Side-chain changes in a minibinder directed at a PadR family regulator

The surface that the binder covers is largely helical, with a hydrophobic stretch bordered by charged side chains. It belongs to a bacterial transcriptional regulator of the PadR family, and the binder is a helical miniprotein of 86 residues. All structures and binding outcomes described here are computed from models of the complex, and none has been measured.

Target sequence: MADTNILKHLPLTEATYYILLALVAPKHGYAVMQDAEDISQGTIRLAPGTLYGALSTLENNGLISMVGKEGRRKIYQITETGIRVLLGQIQRMEIMLQSAAKNFDLWQERTAEEESHD

Starting binder sequence: SEERKRRRAEEYAEDFAEKYKRASPEDQEKVKAIIRKAAKEHGSDPKGRIRQAQRSLLAAIQNQEGSVRLLLLILIVLLQAMLALQ

Folding the sequences together gives this model.
């Protein structure tokens, strides 16, 4: 029932998704805030209180862990369970995109590739 | 800024290289084989090729665990950072 263990964490909020994605590499909270903004192209901006609340929740749920310190700042990184949850969220979003993939642009790209092979 | 985005991509690339170097020879070979397969994907433009490579890596992750899975995920994020530089 490994799937059941990660399903209780899904779906992620958009903010939590970007926090986990940023923590694929180890970093402190301020760097997570910067990376989430950059990765989301500015659509997510985290206030420090919201960020540290989310980090505490993720740590308590075992999705991230403290892996070191630089001075007084905790260094976090995604855990194995967190990676499985993150990948589950990515799969859910791929399904959302596939259900919308009837849009004209995706159809045109596929048709063009099939013609070039013929 | 573009400088911050470039530095972020470099940091992910450095993290990948460090972890790859410490991975077992068996894991290194698995990662190389998966990268070679993903690199064979063809798209209509540079961004399309990057997105297709990401999709190939995401598919491969489903059959991996441990260090290989982490290495592939770092690559996906690195590729995402590279898209942001386009």
């Amino acid at each position: 029932m490994a799937d059941t263990n990660i399903l209780k964490h899904l779906p992620l909020t958009e903010a939590t998704y970007y926090i986990l994605l940023a923590l694929v590499a180890p970093k402190h909270g301020y760097a997570v805030m910067q990376d989430a903004e950059d990765i989301s192209q500015g659509t997510i901006r985290l206030a420090p209180g919201t960020l540290y609340g989310a980090l505490s929740t993720l740590e308590n749920n075992g999705l991230i862990s403290m892996v070191g310190k630089e001075g007084r700042r905790k260094i976090y990184q995604i855990t194995e369970t967190g990676i499985r949850v993150l990948l589950g969220q990515i799969q859910r979003m791929e399904i959302m995109l596939q259900s919308a993939a009837k849009n004209f642009d995706l159809w045109q790209e596929r048709t063009a590739e099939e013609e070039s092979h013929d | 800024s573009e400088e911050r985005k470039r530095r972020r991509a470099e940091e992910y690339a450095e993290d990948f290289a460090e972890k790859y170097k410490r991975a077992s020879p068996e894991d290194q070979e698995k990662v190389k084989a998966i990268i070679r397969k993903a690199a064979k994907e063809h798209g209509s433009d540079p961004k399309g090729r990057i997105r297709q490579a990401q999709r190939s890596l995401l598919a491969a992750i489903q059959n991996q665990e441990g260090s290989v899975r982490l290495l592939l995920l770092i690559l996906i994020v690195l590729l995402q950072a590279m898209l942001a530089l386009q």

In the starting model, the binder's first helix lies along the polar border, reaching the target's Lys27, Asp35 and Asp38 as well as Ala22 and Ala25. Its third and fourth helices cover the target's Leu21, Val24, Ile83, Leu87 and Ile90. Each variant carries one mutation in the binder and is compared with the current lead, the best design up to that point, which at first is the starting sequence.

The first variant changes glutamate 11 to aspartate. Glu11 sits in the first helix and has no persistent contact with the target. In comparison to the current lead, the variant shows a loss of predicted affinity. It cannot be placed on the target reliably, and the contacts do not explain why, although aspartate is generally less favorable in a helix than glutamate.

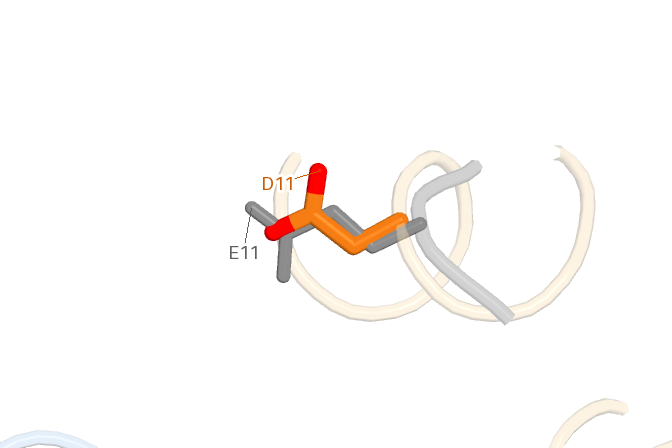
Glutamate 11 to aspartate, with no target residue near enough to draw; in the close-ups the old side chain is gray, the new one orange and target residues blue. These views use one predicted model apiece and draw its polar contacts as dashes; the discussion ignores those that don't recur across predictions.

Glycine 66 to lysine alters a binder loop at a point that only grazes the target's Glu80. This variant is predicted to bind less strongly than the current lead. No dependable arrangement of the complex emerges. A lysine might in principle pair with Glu80, but the loop may need the backbone freedom peculiar to glycine.

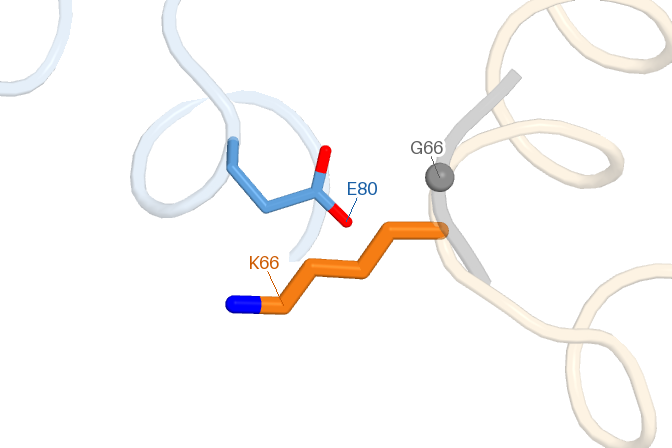
Glycine 66 to lysine, overlaid on the earlier design's pose, beside the target's Glu80.

In the fourth helix, leucine 73 to tyrosine replaces a side chain that rests against the target's Val24 and Ile83. The computed strength of binding shrinks. The position of the binder becomes uncertain, perhaps because a rigid ring with a hydroxyl group fits poorly between these aliphatic residues.

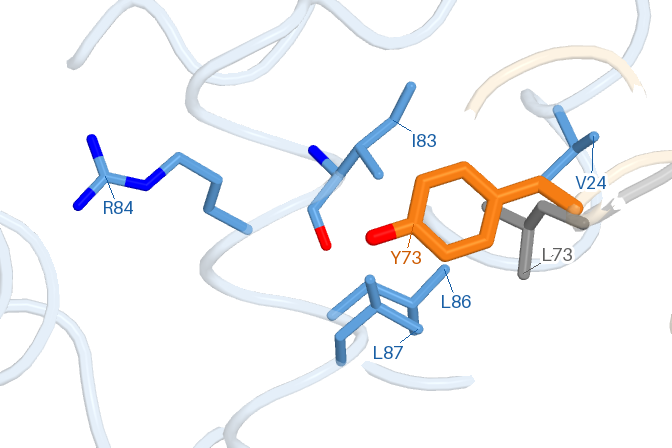
Leucine 73 to tyrosine, overlaid on the earlier pose, with the target's Val24, Ile83, Arg84, Leu86 and Leu87.

Leucine 73 to histidine puts a smaller ring at the same contact with Val24 and Ile83. The predicted verdict is that binding worsens. Again the model offers no trustworthy complex. Histidine's ring nitrogens need hydrogen-bond partners, which these hydrocarbon side chains cannot supply, so polarity may matter here as well as size.

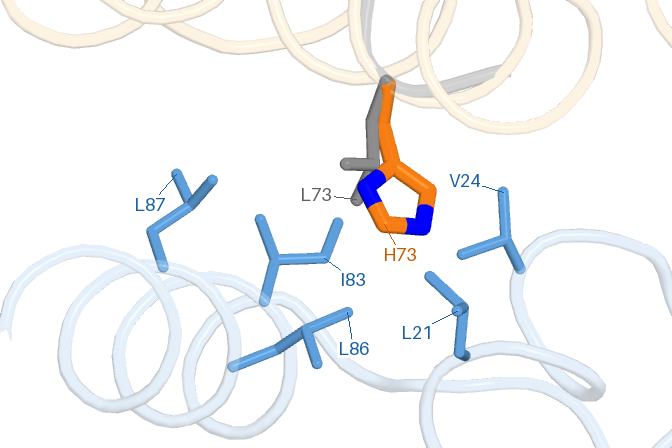
Leucine 73 to histidine, overlaid on the earlier pose, with the target's Leu21, Val24, Ile83, Leu86 and Leu87.

Leucine 58 to glutamate concerns the third helix, where the leucine lies against the target's Ile90. Relative to the current lead, the modelled affinity falls. The binder's placement is unresolved. A likely reason is that the mutation exchanges a hydrophobic contact for a carboxylate that is costly to bury, with the target's acidic Glu94 also in the vicinity.

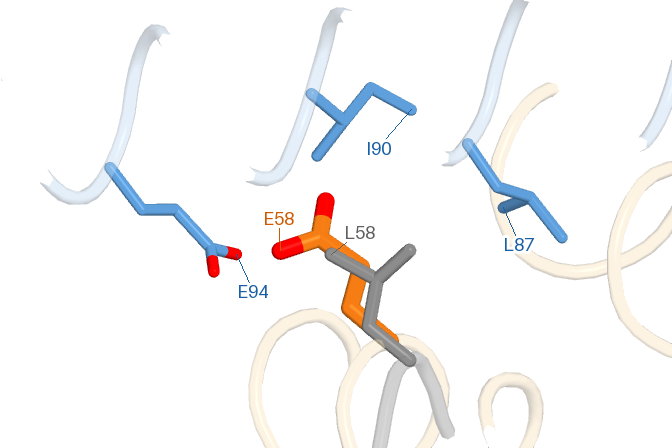
Leucine 58 to glutamate, with the target's Leu87, Ile90 and Glu94.

Leucine 73 to lysine returns to the side chain that meets the target's Val24 and Ile83. The variant is expected to bind more weakly than the current lead. It yields no well-defined complex. Although lysine has a hydrocarbon stem, it lacks leucine's branched shape and ends in a charge that this nonpolar patch probably cannot accommodate.

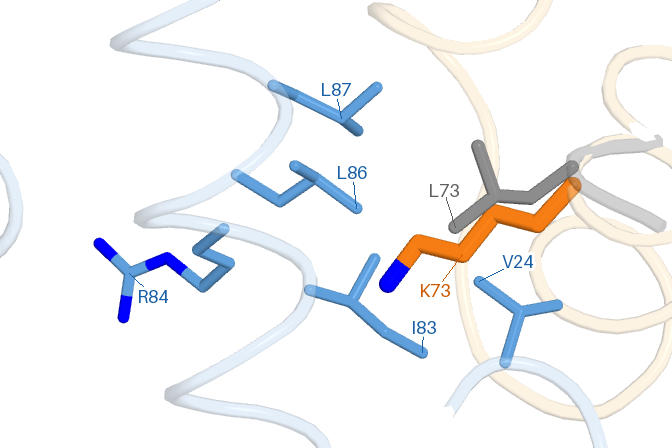
Leucine 73 to lysine, overlaid on the earlier pose, with the target's Val24, Ile83, Arg84, Leu86 and Leu87.

Leucine 73 to arginine presents a longer side chain to the same target residues, Val24 and Ile83. The predicted strength of binding declines, and the docking is once more unreliable. Tyrosine, histidine, lysine and arginine differ in shape but all bring polar atoms, which suggests that the site prefers a compact, wholly nonpolar residue.

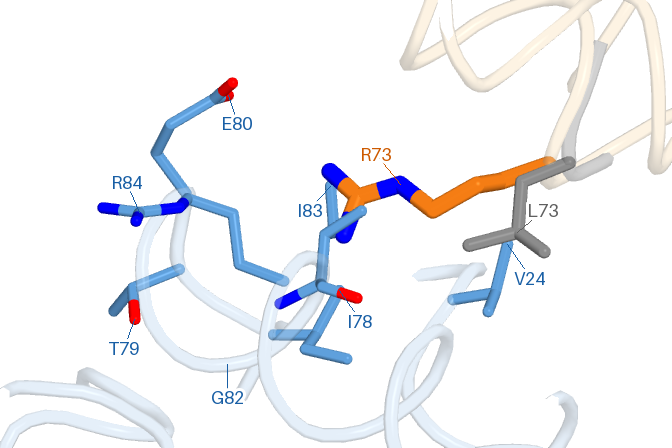
Leucine 73 to arginine, overlaid on the earlier pose, with target residues including Val24, Glu80, Ile83 and Arg84.

One helical turn away, leucine 70 to valine shortens a side chain that touches the target's Ile83. By prediction, binding is worsened. The model does not settle on a binding position. Valine preserves the hydrophobic character, but it may fall short of Ile83, and its branching close to the backbone is less suited to a helix.

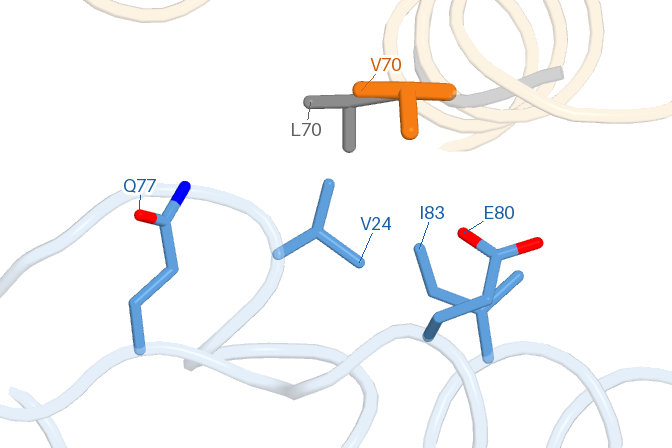
Leucine 70 to valine, with the target's Val24, Gln77, Glu80 and Ile83.

Leucine 70 to tyrosine instead enlarges the residue facing the target's Ile83. Compared with the current lead, this binder shows lower predicted affinity. Its contacts cannot be assigned with confidence. Since both a smaller and a larger residue fare worse, the position appears to call for something near the size and shape of leucine.

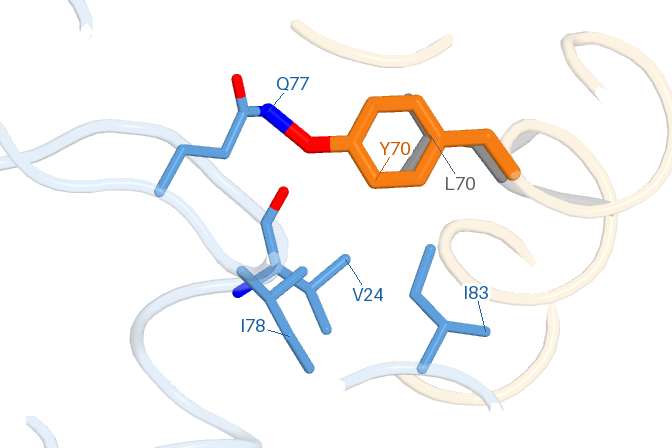
Leucine 70 to tyrosine, with the target's Val24, Gln77, Ile78 and Ile83.

Tyrosine 12 to aspartate changes a residue of the first helix that leans on the target's Ala25 and forms hydrogen bonds with Lys27, Asp35 and the backbone of Ala22. The variant appears in the calculation to bind less strongly than the current lead. No credible complex is obtained. Aspartate is probably too short to reproduce these interactions, and it brings negative charge toward Asp35.

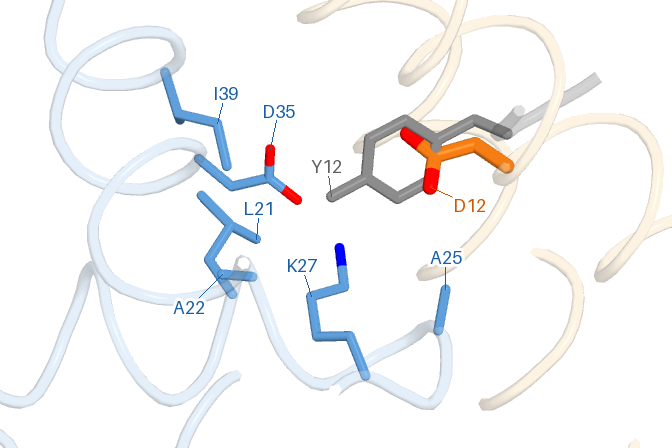
Tyrosine 12 to aspartate, with the target's Leu21, Ala22, Ala25, Lys27, Asp35 and Ile39.

Arginine 8 to valine also falls in the first helix, where the arginine lies against the target's Asp35 without forming a salt bridge. The predicted strength of binding grows substantially, and this variant becomes the current lead. Val8 contacts both Asp35 and Asp38. Nearby, the binder's Tyr12 now presses against Ala22, and its Glu11 forms a salt bridge with Lys27, though it also comes close to the like-charged Asp35. Removing a positive residue from an acidic surface might seem unfavorable, but the compact valine plausibly lets the helix seat better and brings its neighbors into play.

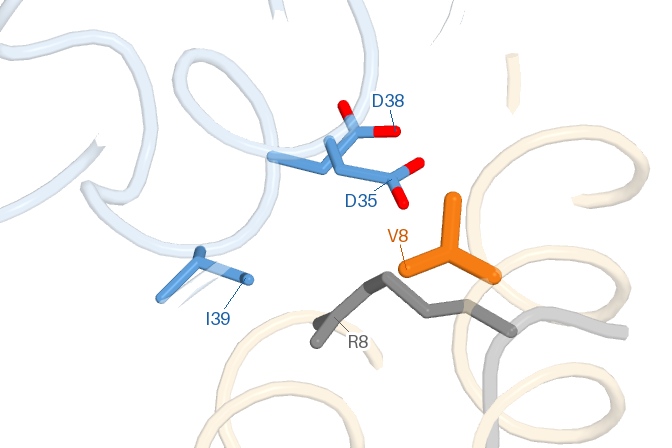
Arginine 8 to valine, with the target's Asp35, Asp38 and Ile39.

With Val8 in place, the next variant changes arginine 69 to glutamine in the fourth helix. Arg69 forms a salt bridge with the target's Glu80 and lies across Ile83 and Leu87. The computed verdict is improved binding, and the mutation is carried forward. Gln69 gives up the salt bridge and only brushes Ile83 and Leu87, but the binder's Tyr12 and Leu70 gain contact with Val24, and Leu70 sits more firmly against Ile83. Closer hydrophobic packing may therefore outweigh the lost ion pair. Relief of repulsion could also contribute, since Arg69 lies near the target's Arg84 in the starting model.

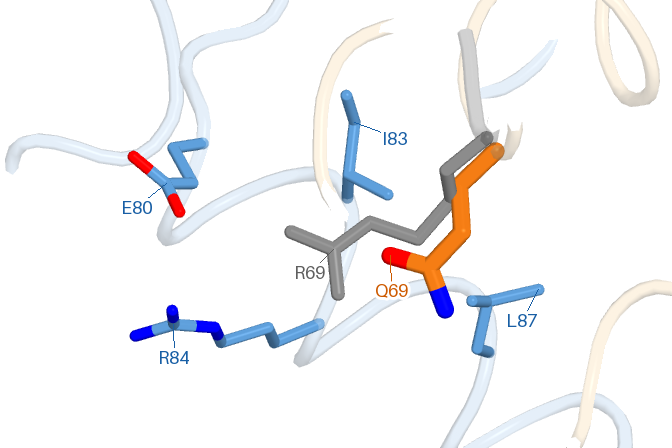
Arginine 69 to glutamine, with the target's Glu80, Ile83, Arg84 and Leu87.

The current lead now contains Val8 and Gln69. Glutamine 62 to lysine alters a residue of its third helix that makes no lasting contact with the target. In comparison to the lead, predicted affinity is essentially unchanged, and the mutation is not kept. Lys62 likewise stays clear of the target, so its added charge presumably has little to act upon.

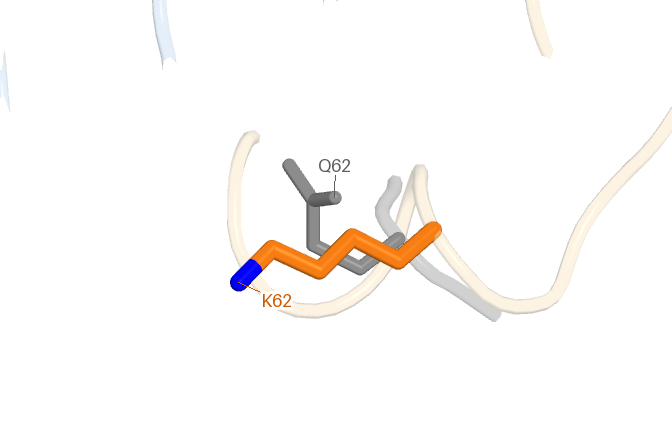
Glutamine 62 to lysine, with no target residue near enough to draw.

Valine 77 to methionine lengthens a side chain of the fourth helix that nestles among the target's Leu21, Val24 and Ile39. The variant is predicted to bind far less strongly than the current lead. Met77 touches the same residues, and the binder's Gln69 gains contact with Ile83. In the first helix, however, Glu11 loses its salt bridge to Lys27 and moves away from Asp35, while Tyr12 loses its hydrogen bond to the Ala22 backbone. The extra length seems to act as a wedge, displacing polar contacts elsewhere in the interface.

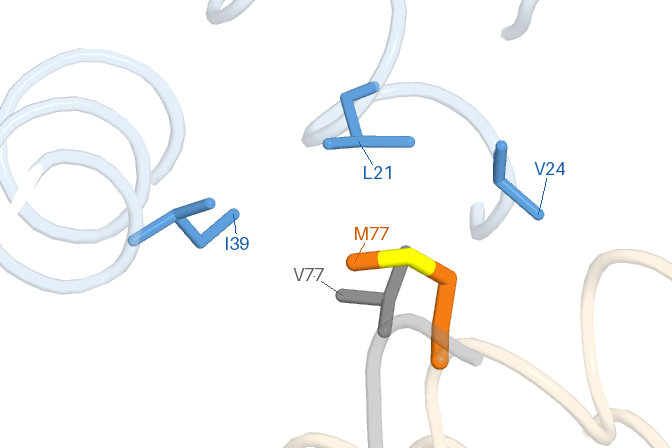
Valine 77 to methionine, with the target's Leu21, Val24 and Ile39.

Further along that helix, glutamine 80 to arginine replaces a binder residue that rests on the target's Ile39 and hydrogen-bonds to its backbone. The modelled strength of binding shrinks sharply. The binder no longer has a reliable position. Arginine can also donate hydrogen bonds, but its greater reach and charge probably suit this close backbone contact less well than a neutral amide.

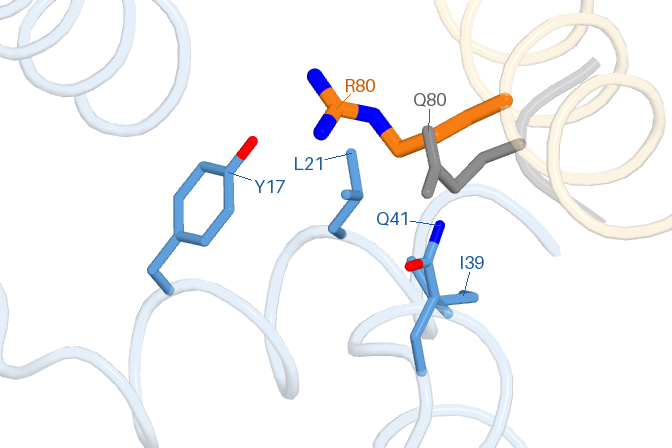
Glutamine 80 to arginine, with the target's Tyr17, Leu21, Ile39 and Gln41.

Glutamine 86 to leucine changes the binder's last residue, which lies outside the helix and has no regular partner on the target. Predicted binding holds steady, and the current lead is retained. The leucine finds no partner either, consistent with the expectation that added hydrophobicity helps only where there is a surface to bury it against.

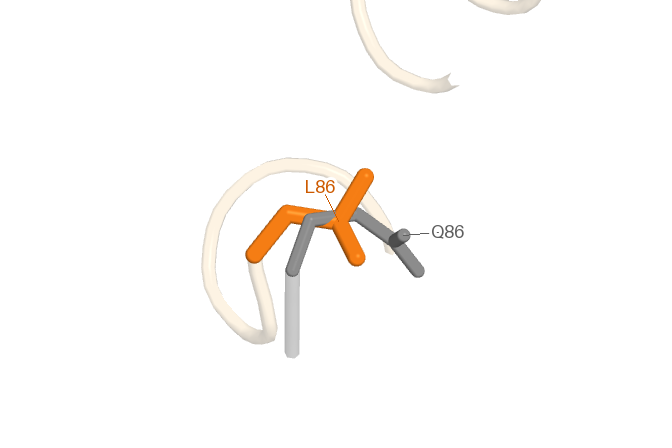
Glutamine 86 to leucine, with no target residue near enough to draw.

Leucine 70 to phenylalanine modifies a residue that, in the current lead, touches the target's Val24 and Ile83. Against that lead, the variant shows a large loss of predicted affinity. Phe70 keeps both contacts and extends to Gln77 and Ile78 on a strand of the target, while the binder's Gln69 gains contact with Leu87. Yet the binder's Tyr12 parts from Val24, and its Val77 from Ile39. The ring apparently shifts the binder at the expense of packing elsewhere. Taken with the valine and tyrosine variants, this points to fit as the requirement at position 70, beyond hydrophobicity alone.

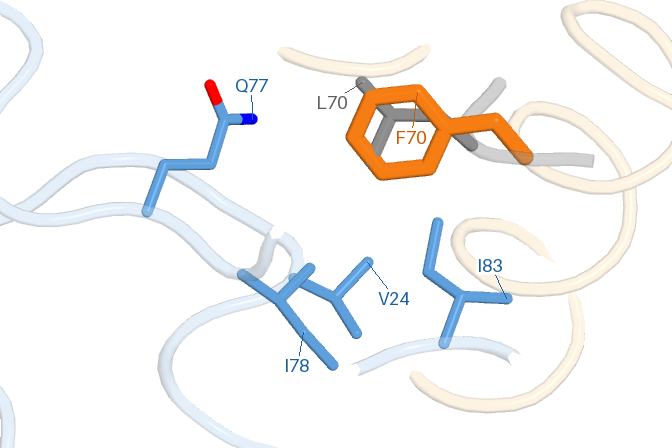
Leucine 70 to phenylalanine, with the target's Val24, Gln77, Ile78 and Ile83.

Aspartate 15 to alanine trims a side chain of the first helix that lies against the target's Ala25. This variant is predicted to bind more strongly than the current lead and takes its place. Ala15 makes only a glancing contact with Ala25, while the binder's Arg4 gains a salt bridge with Glu37. The benefit may come from removing a carboxylate from a nonpolar contact, or from alanine's preference for helices, either of which could help the first helix settle.

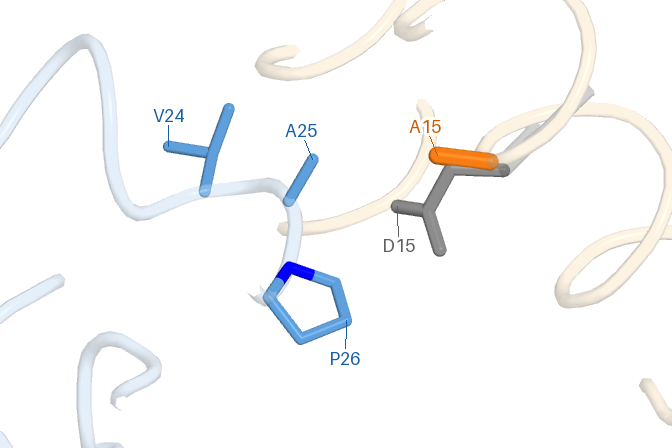
Aspartate 15 to alanine, with the target's Val24, Ala25 and Pro26.

The best design overall thus combines arginine 8 to valine, arginine 69 to glutamine and aspartate 15 to alanine. Its interface is modelled with confidence, and its predicted binding is far stronger than that of the starting design.

Final binder sequence: SEERKRRVAEEYAEAFAEKYKRASPEDQEKVKAIIRKAAKEHGSDPKGRIRQAQRSLLAAIQNQEGSVQLLLLILIVLLQAMLALQ

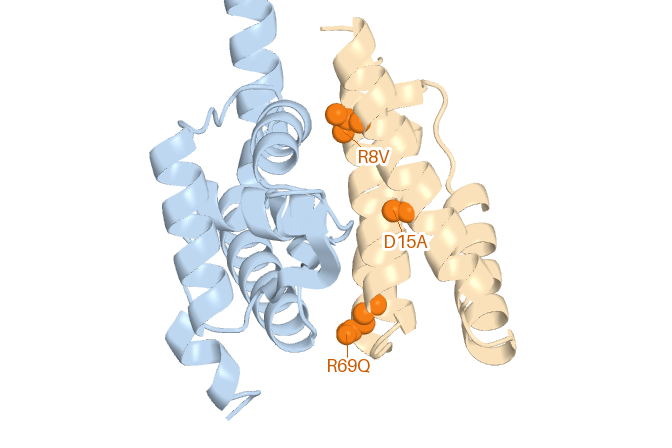
The whole final complex, with the target in pale blue, the binder in pale orange and the side chains that differ from the start as orange spheres.

On the hydrophobic part of this target, the predictions favor aliphatic side chains of closely matched size. The binder's Leu70 and Leu73 cover the target's Val24 and Ile83, with Leu73 also reaching Leu86 and Leu87, and its Val77 fits among Leu21, Val24 and Ile39. Leu58 extends the contact to the target's Ile90, and the binder's Ile61 and Ile74, neither of which is varied, meet Leu87 and Val24 respectively. Polar or charged residues at position 73, an acid at 58, valine or an aromatic ring at 70 and methionine at 77 are all disfavored, in some cases even though the original local contacts survive.

At the polar border, the predictions favor keeping the binder's Tyr12, which combines packing with hydrogen bonds to Lys27, Asp35 and the Ala22 backbone, and its Gln80, which bonds to the backbone of Ile39. Salt bridges from the binder's Arg4 to Glu37 and Asp38, and from its Glu11 to Lys27, complete this region. Glutamate is preferred to aspartate at position 11, and glycine to lysine in the loop at 66, whereas the changes at 62 and 86, away from the target, make little difference. Charge is not favored merely because an opposite charge lies nearby. At positions 8, 15 and 69, the models prefer smaller, uncharged side chains, which appear to let neighboring residues engage the target more fully.